Single replacements in a minibinder designed against a bacterial TNase-like domain

The target was a bacterial TNase-like domain-containing protein, and the sequence used may represent only one domain of it. The binding site lay mainly on β-strands, with neighbouring loops and a helix at its margins. The binder was a helical miniprotein of 69 residues that faced this site with its second and third helices.

Target sequence: MIGAVIMCLVVAASDADTVRCADGRRVRLAGISALERDGSCNSRPYCPAMRHKQAQPIAARLTLGRTIAFRVVGKSYDRDVGENKALRCALVQSGAAVEWPRYMRRYRLRGCGR

Starting binder sequence: SAEALIREVKRKLEELTRARRRGEVDRREALRILDRLGRELERKMRGMSEEEVERVLAEADRLARRVFR

The two are predicted to dock like this:
């Protein structure tokens, strides 16, 4: 399903799976999960080993100050769920996040190897 | 076609980047231009395959990174 495209100038990367755009919108990255600040994992048994303290700076380096094109695939509370395969795969390859199979299927996302 | 849309996106983003570097477009106007491009992409990608959409968005992402550098 083709949805809206957000051209997001990233002004905040509060954790490894969520960014805030200059226009105030929050984008949750589709299909992945990062550990919460307290180390909890909402995606068990699919949990990254990397703690928030190390994961957030990696996500920040990949996103802050850049304009990223997200395809909106869903909504989660007050956030758009946005897909960008290059960003998702960079975060997974770094260990900052893991793919979450239920949501990879739900949003029909292609895995990082193909 | 996805190729035609990619060429159009490239032209627009390269022009915006040049205009930014020359000081002709400020941050707020650049954000408005990018928002308009996002709406245009949604419209023009209707009916494209998932693979075509991925190609268009990958190129838009690559080019858009330069707008505020």
């Amino acid at each position: 399903m083709i949805g809206a495209v957000i051209m997001c100038l990233v002004v905040a990367a509060s954790d490894a799976d969520t960014v805030r755009c200059a226009d105030g919108r929050r984008v949750r990255l589709a299909g992945i999960s990062a550990l919460e600040r307290d180390g909890s994992c909402n995606s068990r048994p699919y949990c990254p080993a990397m703690r928030h303290k190390q994961a957030q700076p990696i996500a920040a380096r990949l996103t802050l100050g850049r304009t990223i094109a997200f395809r909106v695939v869903g909504k989660s509370y007050d956030r758009d769920v946005g897909e960008n395969k290059a960003l998702r795969c960079a975060l997974v390859q770094s260990g900052a996040a893991v793919e979450w199979p239920r949501y990879m299927r739900r949003y029909r996302l292609r895995g990082c190897g193909r | 076609s996805a190729e035609a849309l990619i060429r159009e996106v490239k032209r627009k983003l390269e022009e915006l980047t040049r205009a930014r570097r020359r000081g002709e477009v400020d941050r707020r106007e650049a954000l408005r231009i990018l928002d308009r491009l996002g709406r245009e992409l949604e419209r023009k990608m209707r009916g494209m395959s998932e693979e075509e959409v991925e190609r268009v968005l990958a190129e838009a992402d690559r080019l858009a990174r330069r707008v505020f550098r």

Every structure described here, and every gain, loss or lack of change, was estimated by computation rather than measured. Each variant carried one replacement in the binder and was compared with the reference, meaning the best design up to that point. The starting binder was the first reference.

Variant 1. R46L placed leucine in the loop after the binder's second helix, where Arg46 had no stable contact with the target. The replacement was predicted to be harmful and was dropped. Leu46 made no stable contact either, so the interface did not explain the result. One possibility is that a hydrophobic side chain with nothing to pack against suited the loop less well than a charged one.

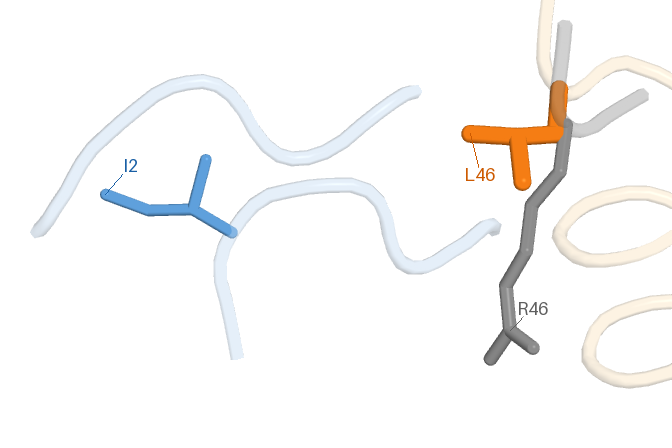
R46L beside target Ile2, with the old side chain in gray, the new one in orange and the target's residue in blue. In every panel, a dashed line is a polar contact in that particular model; the discussion ignores those that don't recur across predictions.

Variant 2. L34I exchanged one isomer for another in the second helix, where Leu34 packed against target Met7. The prediction was that this would be very harmful, and leucine stayed. The complex could no longer be modelled with confidence, so no new contacts could be assigned. Isoleucine is about as hydrophobic as leucine but branches next to the backbone, which suggests that the position depended on shape as well as on nonpolar character.

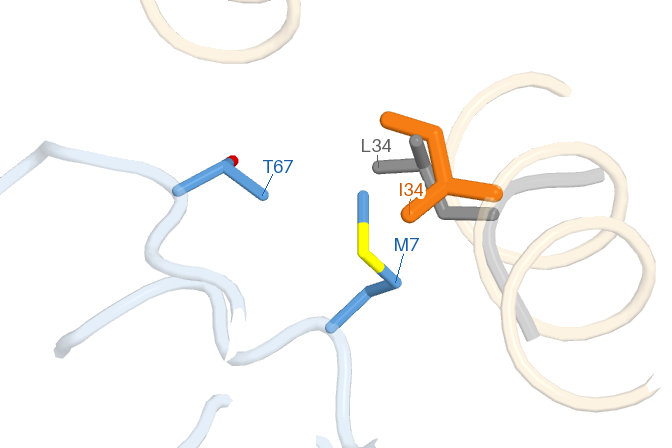
L34I with target Met7 and Thr67.

Variant 3. E42L removed a charge from the later part of the second helix, where Glu42 lay against target Gly3 and Ala4. It was predicted to be strongly harmful and was rejected. No reliable binding arrangement emerged. Glycine and alanine offer little side-chain surface for a leucine to bury, and the unbranched stem of glutamate may have rested on this strand more easily while leaving its charged tip in solvent.

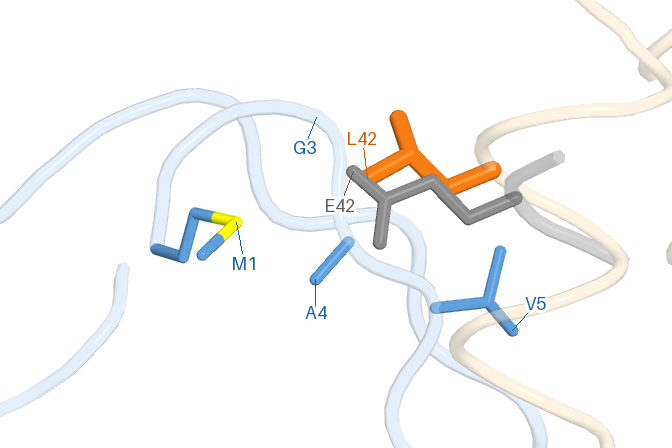
E42L with target Met1, Gly3, Ala4 and Val5.

Variant 4. F68L substituted an aliphatic side chain for the aromatic ring at the end of the third helix, where Phe68 packed against target Leu9. This variant came out as harmful in the prediction, and the reference was unchanged. Leu68 still reached Leu9, and binder Glu51 gained a contact with target Arg110. The smaller side chain may have covered Leu9 less fully in this design, although the contacts alone showed no clear cause.

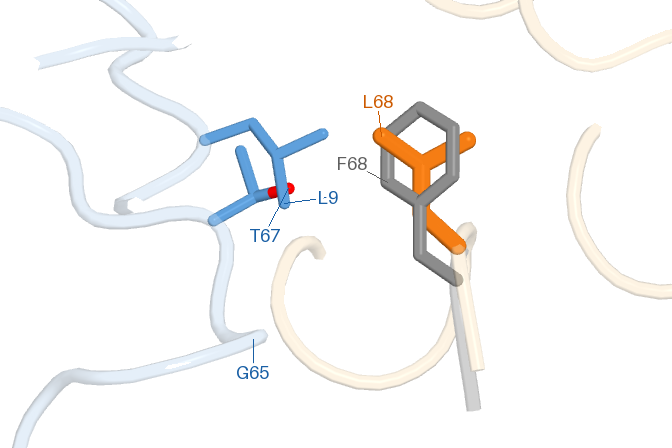
F68L with target Leu9, Gly65 and Thr67.

Variant 5. L34H put a polar ring in place of binder Leu34, which packed against target Met7. A strongly harmful effect was predicted, and the replacement was discarded. As with isoleucine, the binder's placement on the target became uncertain. Histidine differs from leucine in both shape and polarity, and a methionine side chain is a poor hydrogen-bonding partner for its ring nitrogens. Together, the two variants pointed to a close fit that leucine provided and neither alternative matched.

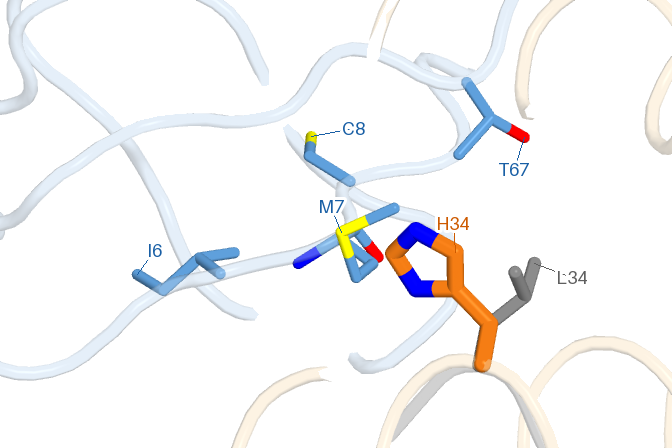
L34H, laid onto the earlier design's pose, with target Ile6, Met7, Cys8 and Thr67.

Variant 6. R27E reversed a charge near the start of the second helix, where Arg27 only grazed target Leu9, Val11 and Ala22. The reversal was predicted to be harmless, but it brought no advantage and was not kept. Glu27 packed against Leu9. Because all of these target neighbours were nonpolar, the sign of the charge probably mattered little, and either side chain could offer its aliphatic stem to the edge of the patch.

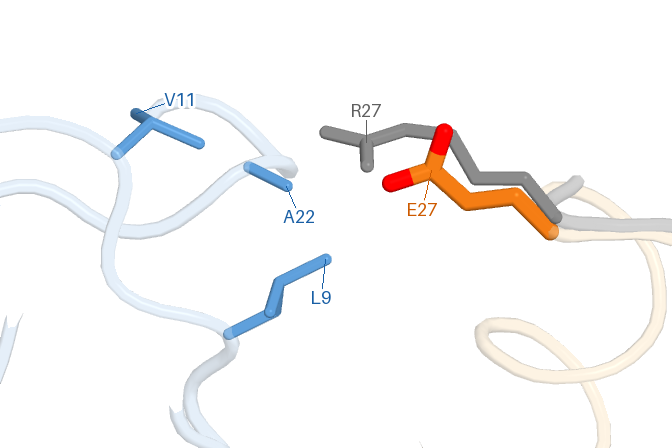
R27E with target Leu9, Val11 and Ala22.

Variant 7. E51Q converted a carboxylate to an amide early in the third helix, where Glu51 made only marginal contact with target Arg110. The predicted effect was neutral, so glutamate remained. Gln51 packed against Arg110. The original residue had formed no salt bridge with that arginine, which may be why an uncharged side chain of similar size served equally well.

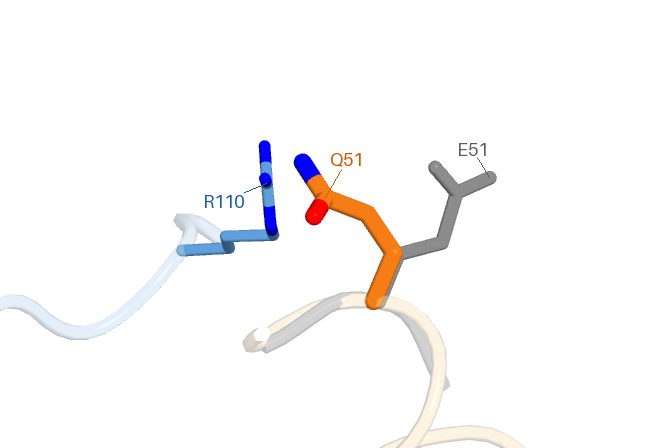
E51Q with target Arg110.

Variant 8. E50S shortened and neutralised the adjacent binder residue, Glu50, which also just brushed target Arg110. This replacement was predicted to be helpful, and the variant became the reference. Ser50 had no persistent contact with the target, while further along the helix binder Asp61 began to pack against target Ile68. The benefit therefore seemed indirect. A small shift in how the third helix settled on the target could have been responsible, but the contacts did not establish this.

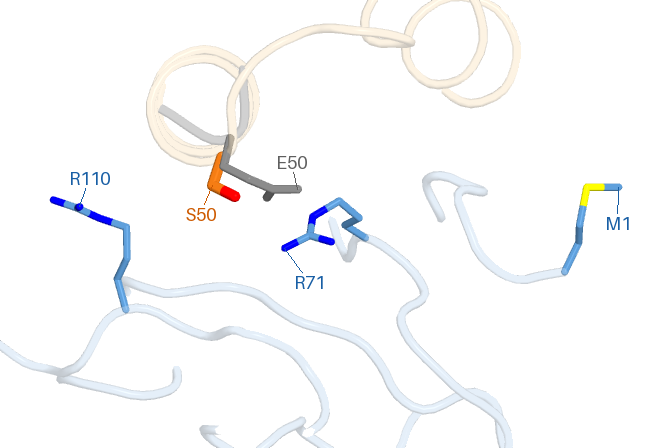
E50S with target Met1, Arg71 and Arg110.

Variant 9. R69K changed the binder's final residue from one basic side chain to another; in the current reference, Arg69 touched target Arg66 only lightly. It was predicted to make no appreciable difference and was not adopted. Lys69 formed no lasting contact with the target. A residue at the chain end is often mobile, and this one apparently contributed little to the interface.

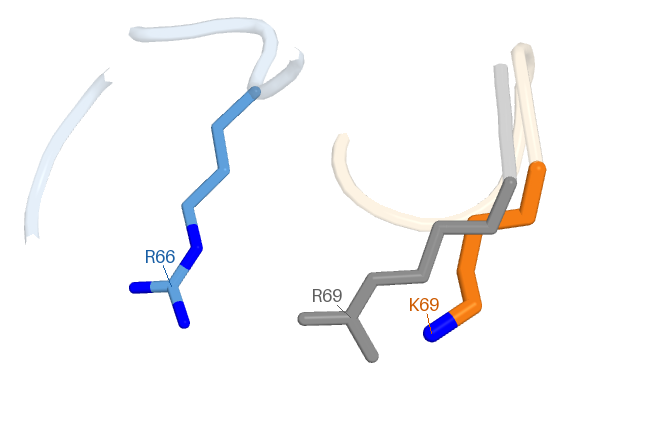
R69K with target Arg66.

Variant 10. L41F introduced an aromatic ring into the second helix, where Leu41 packed against target Val5. The prediction marked it as severely harmful, and Leu41 was retained. The modelling gave no trustworthy position for the binder on the target. Phenylalanine preserved the hydrophobic character of the site, so the likelier problem was a larger, more rigid side chain that could not be accommodated between the helix and the target strand.

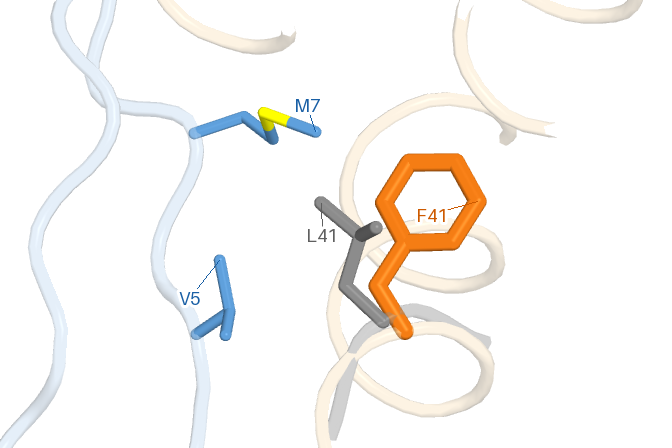
L41F with target Val5 and Met7.

Variant 11. L37N placed a small polar amide one helical turn earlier, where binder Leu37 had only slight contact with target Met7. This too was predicted to be very harmful and was set aside. No confident model of the complex was obtained. The loss of so slight a contact hardly accounted for the size of the effect. Leu37 lay between Leu34 and Leu41 on the same helical face and may have supported the binder's own hydrophobic core, which asparagine, a polar residue and a poor helix former, could have disturbed.

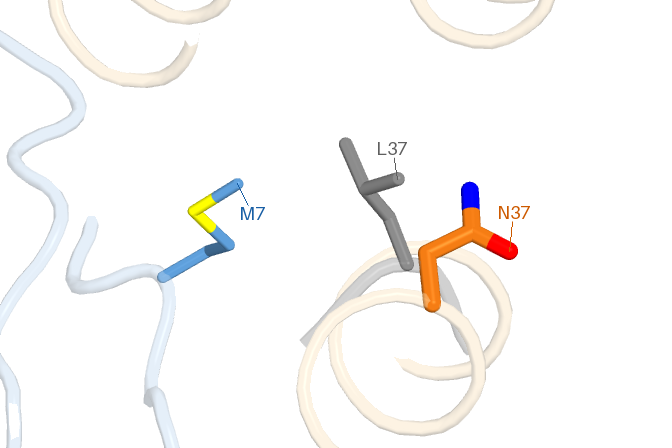
L37N with target Met7.

Variant 12. R65T put a short hydroxyl-bearing residue late in the third helix, where Arg65 sat close to the like charge of target Arg66. The replacement was predicted to be strongly helpful and joined E50S in a new reference. Thr65 packed against Arg66 and formed a hydrogen bond to the backbone of target Thr67. Binder Leu57 also shifted its packing from target Val5 to Ala69. The gain plausibly came from exchanging an electrostatic repulsion for a short polar contact with the strand, though the shares of these effects could not be separated.

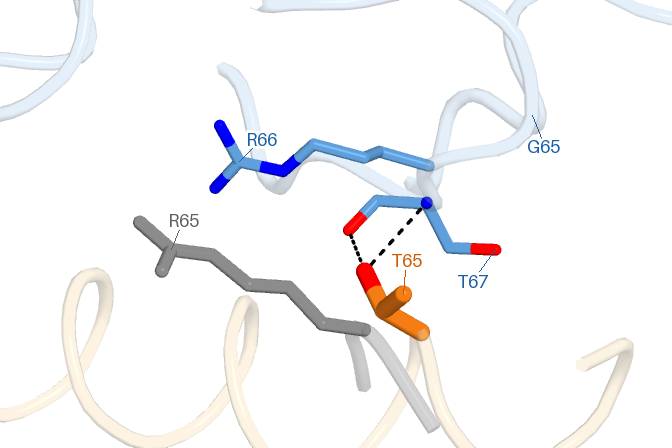
R65T with target Gly65, Arg66 and Thr67.

Variant 13. D61S replaced a carboxylate with a hydroxyl in the middle of the third helix. Asp61 had packed against target Ile68 and hydrogen-bonded to the backbone of Ala69 and to Asn84. A helpful effect was predicted, and the reference now carried E50S, R65T and D61S. Ser61 kept the hydrogen bonds to Ala69 and Asn84 but no longer packed against Ile68. Serine probably satisfied the same uncharged partners without the cost of partly withdrawing a charged group from water.

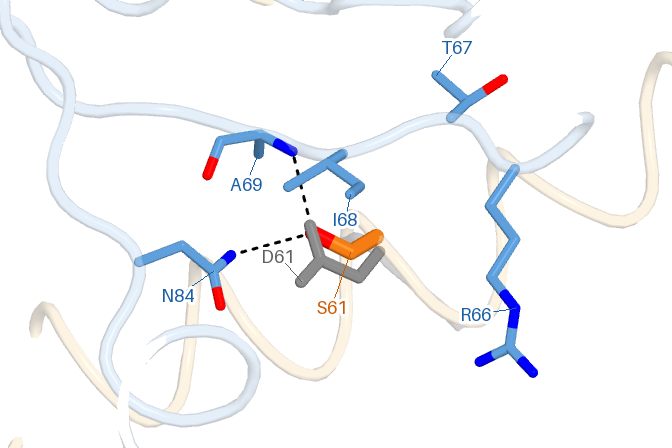
D61S with target Arg66, Thr67, Ile68, Ala69 and Asn84.

Variant 14. F68L was tested on the updated reference, in which Phe68 still packed against target Leu9. This time it was predicted to be harmless, although without a gain it was not carried forward. Leu68 maintained the contact with Leu9, and binder Asp35 no longer lay close to the like charge of target Asp23. The contrast with variant 4 suggested that the value of the ring depended on the rest of the design. The hydroxyl residues at binder positions 61 and 65 may have held this helix well enough to make the ring dispensable.

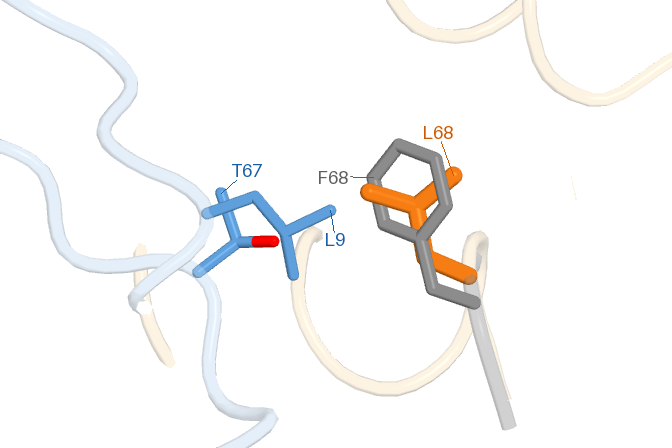
F68L in the updated reference, with target Leu9 and Thr67.

Variant 15. R69Q removed the positive charge from the side chain of binder Arg69, which by this stage had no regular contact with the target. The outcome was predicted to be neutral, and arginine was left in place. Gln69 likewise stayed clear of the target. Together with the lysine variant, this indicated that neither the guanidinium group nor the charge mattered much at the terminus.

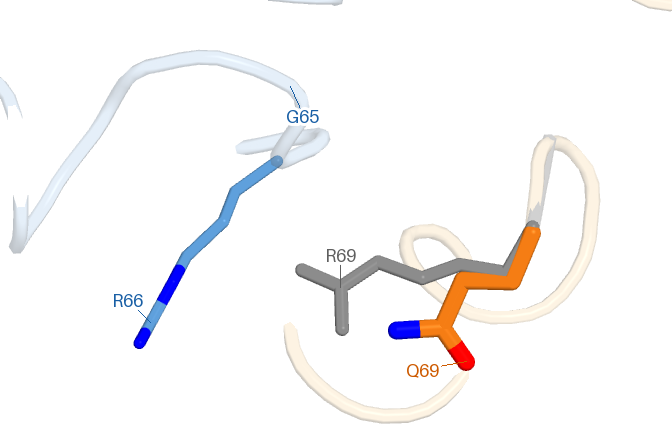
R69Q with target Gly65 and Arg66.

Variant 16. A64H enlarged a small residue in the third helix, where Ala64 packed against target Thr67. It was predicted to be harmful and was not retained. His64 made only glancing contact with target Arg66, and binder Thr65 lost its hydrogen bond to the Thr67 backbone. Other contacts rearranged: binder Leu31 moved from target Leu9 to Ala22, Glu42 reached target Val5, the Leu57 backbone hydrogen-bonded to target Asn84, and Asp35 moved away from target Asp23. The ring seemed too large for the space left by alanine, so that the binder had to shift.

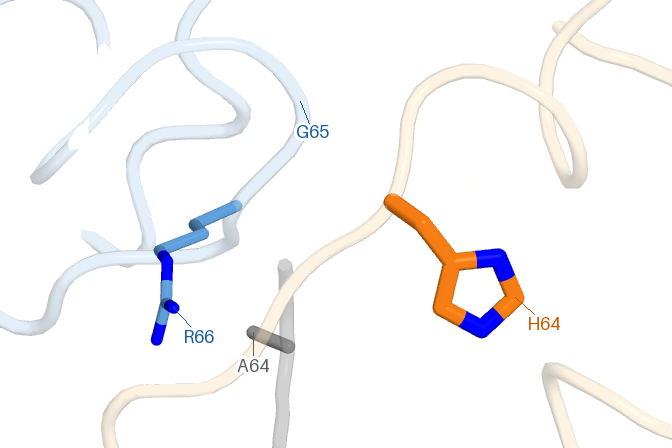
A64H with target Gly65 and Arg66, the old binder being laid onto the new pose.

Variant 17. E54W introduced a large aromatic side chain into the third helix, where Glu54 packed against target Lys85 and Arg110 and formed salt bridges with them. A harmful effect was predicted, leaving the reference as it was. Trp54 packed against Lys85, but the salt bridges and the contact with Arg110 disappeared. An indole ring can interact with cationic side chains, yet here it appeared to be a poor substitute for a carboxylate that complemented the basic patch directly.

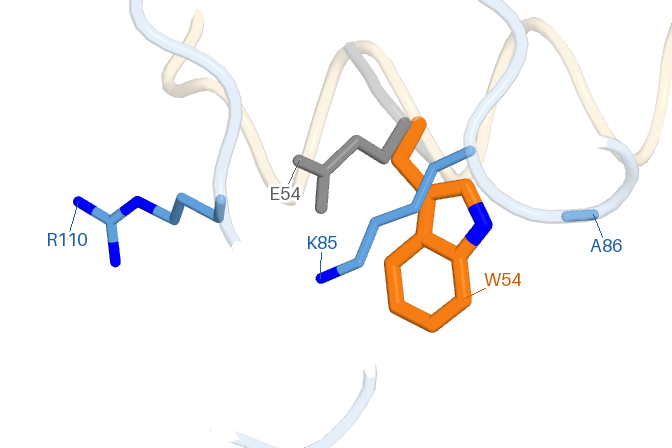
E54W with target Lys85, Ala86 and Arg110.

Variant 18. A64L put a larger nonpolar residue in place of binder Ala64, which packed against target Thr67. The prediction was again harmful, and alanine stayed. Leu64 preserved the packing on Thr67, but binder Thr65 lost its contact with target Arg66 and its hydrogen bond to the Thr67 backbone. Binder Leu57 moved from target Ala69 to Arg71, and Leu37 gained packing on target Met7. Since histidine and leucine each disrupted the neighbouring hydrogen bond, bulk was a more likely cause than polarity.

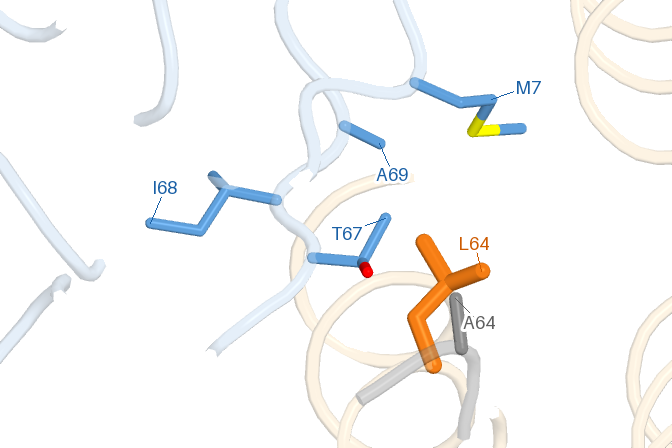
A64L with target Met7, Thr67, Ile68 and Ala69.

Variant 19. T65S removed a methyl group from binder Thr65, which packed against target Arg66 and hydrogen-bonded to the Thr67 backbone. This was predicted to be harmless but no improvement, so threonine was kept. Ser65 reproduced these interactions. The short, uncharged, hydroxyl-bearing side chain common to serine and threonine thus appeared to be what mattered, with the methyl adding little.

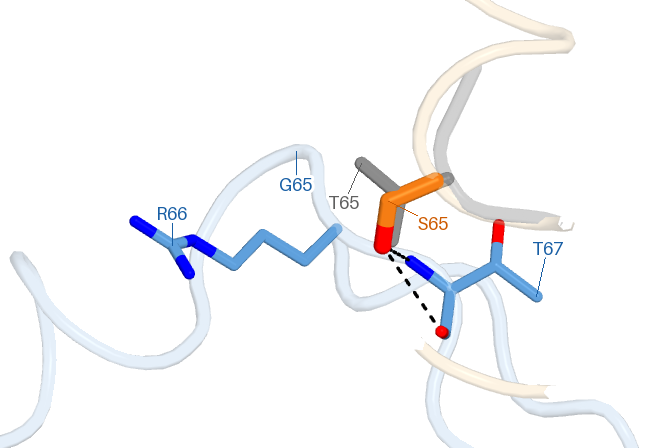
T65S with target Gly65, Arg66 and Thr67.

The best design overall was variant 13, which combined E50S, D61S and R65T. It was predicted to be a large improvement on the starting binder, and its interface was modelled with confidence.

Final binder sequence: SAEALIREVKRKLEELTRARRRGEVDRREALRILDRLGRELERKMRGMSSEEVERVLAEASRLATRVFR

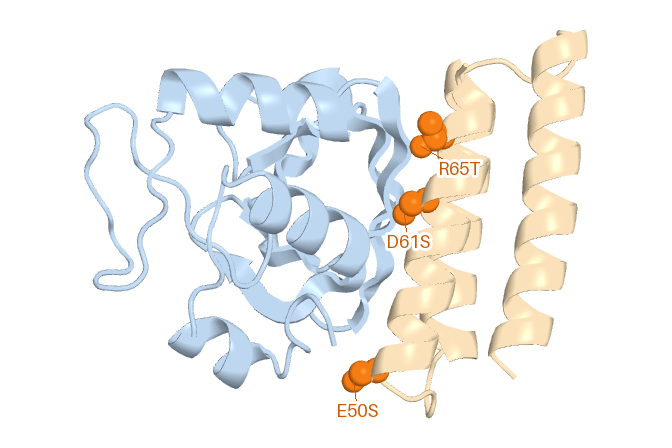
The whole final complex, with the target in pale blue, the binder in pale orange and the side chains that differ from the start as orange spheres.

Against the hydrophobic strand bearing target Val5, Met7 and Leu9, the predictions favored closely fitted leucines at binder positions 34 and 41, supported by Leu37. Glutamate was preferred to leucine at position 42, opposite target Gly3 and Ala4. Phenylalanine at position 68 covered target Leu9, with leucine an equal alternative only in the improved design. Binder Leu31 on target Leu9, Leu57 on target Ala69 and the salt bridge from Asp35 to target Arg25 also featured in the final interface but were not tested by replacement.

Along the target strand from Arg66 to Ala69, the predictions favored small side chains: serine at binder position 61, alanine at 64, and threonine or serine at 65. They also favored an acidic residue at position 54, facing target Lys85 and Arg110, and serine over glutamate at position 50. Binder positions 27, 51 and 69 tolerated the replacements tried. The features to avoid were a positive charge at position 65 beside target Arg66, added bulk at 41 or 64, loss of the carboxylate at 54, altered shape or polarity in the leucines of the second helix, and a leucine in the loop at position 46.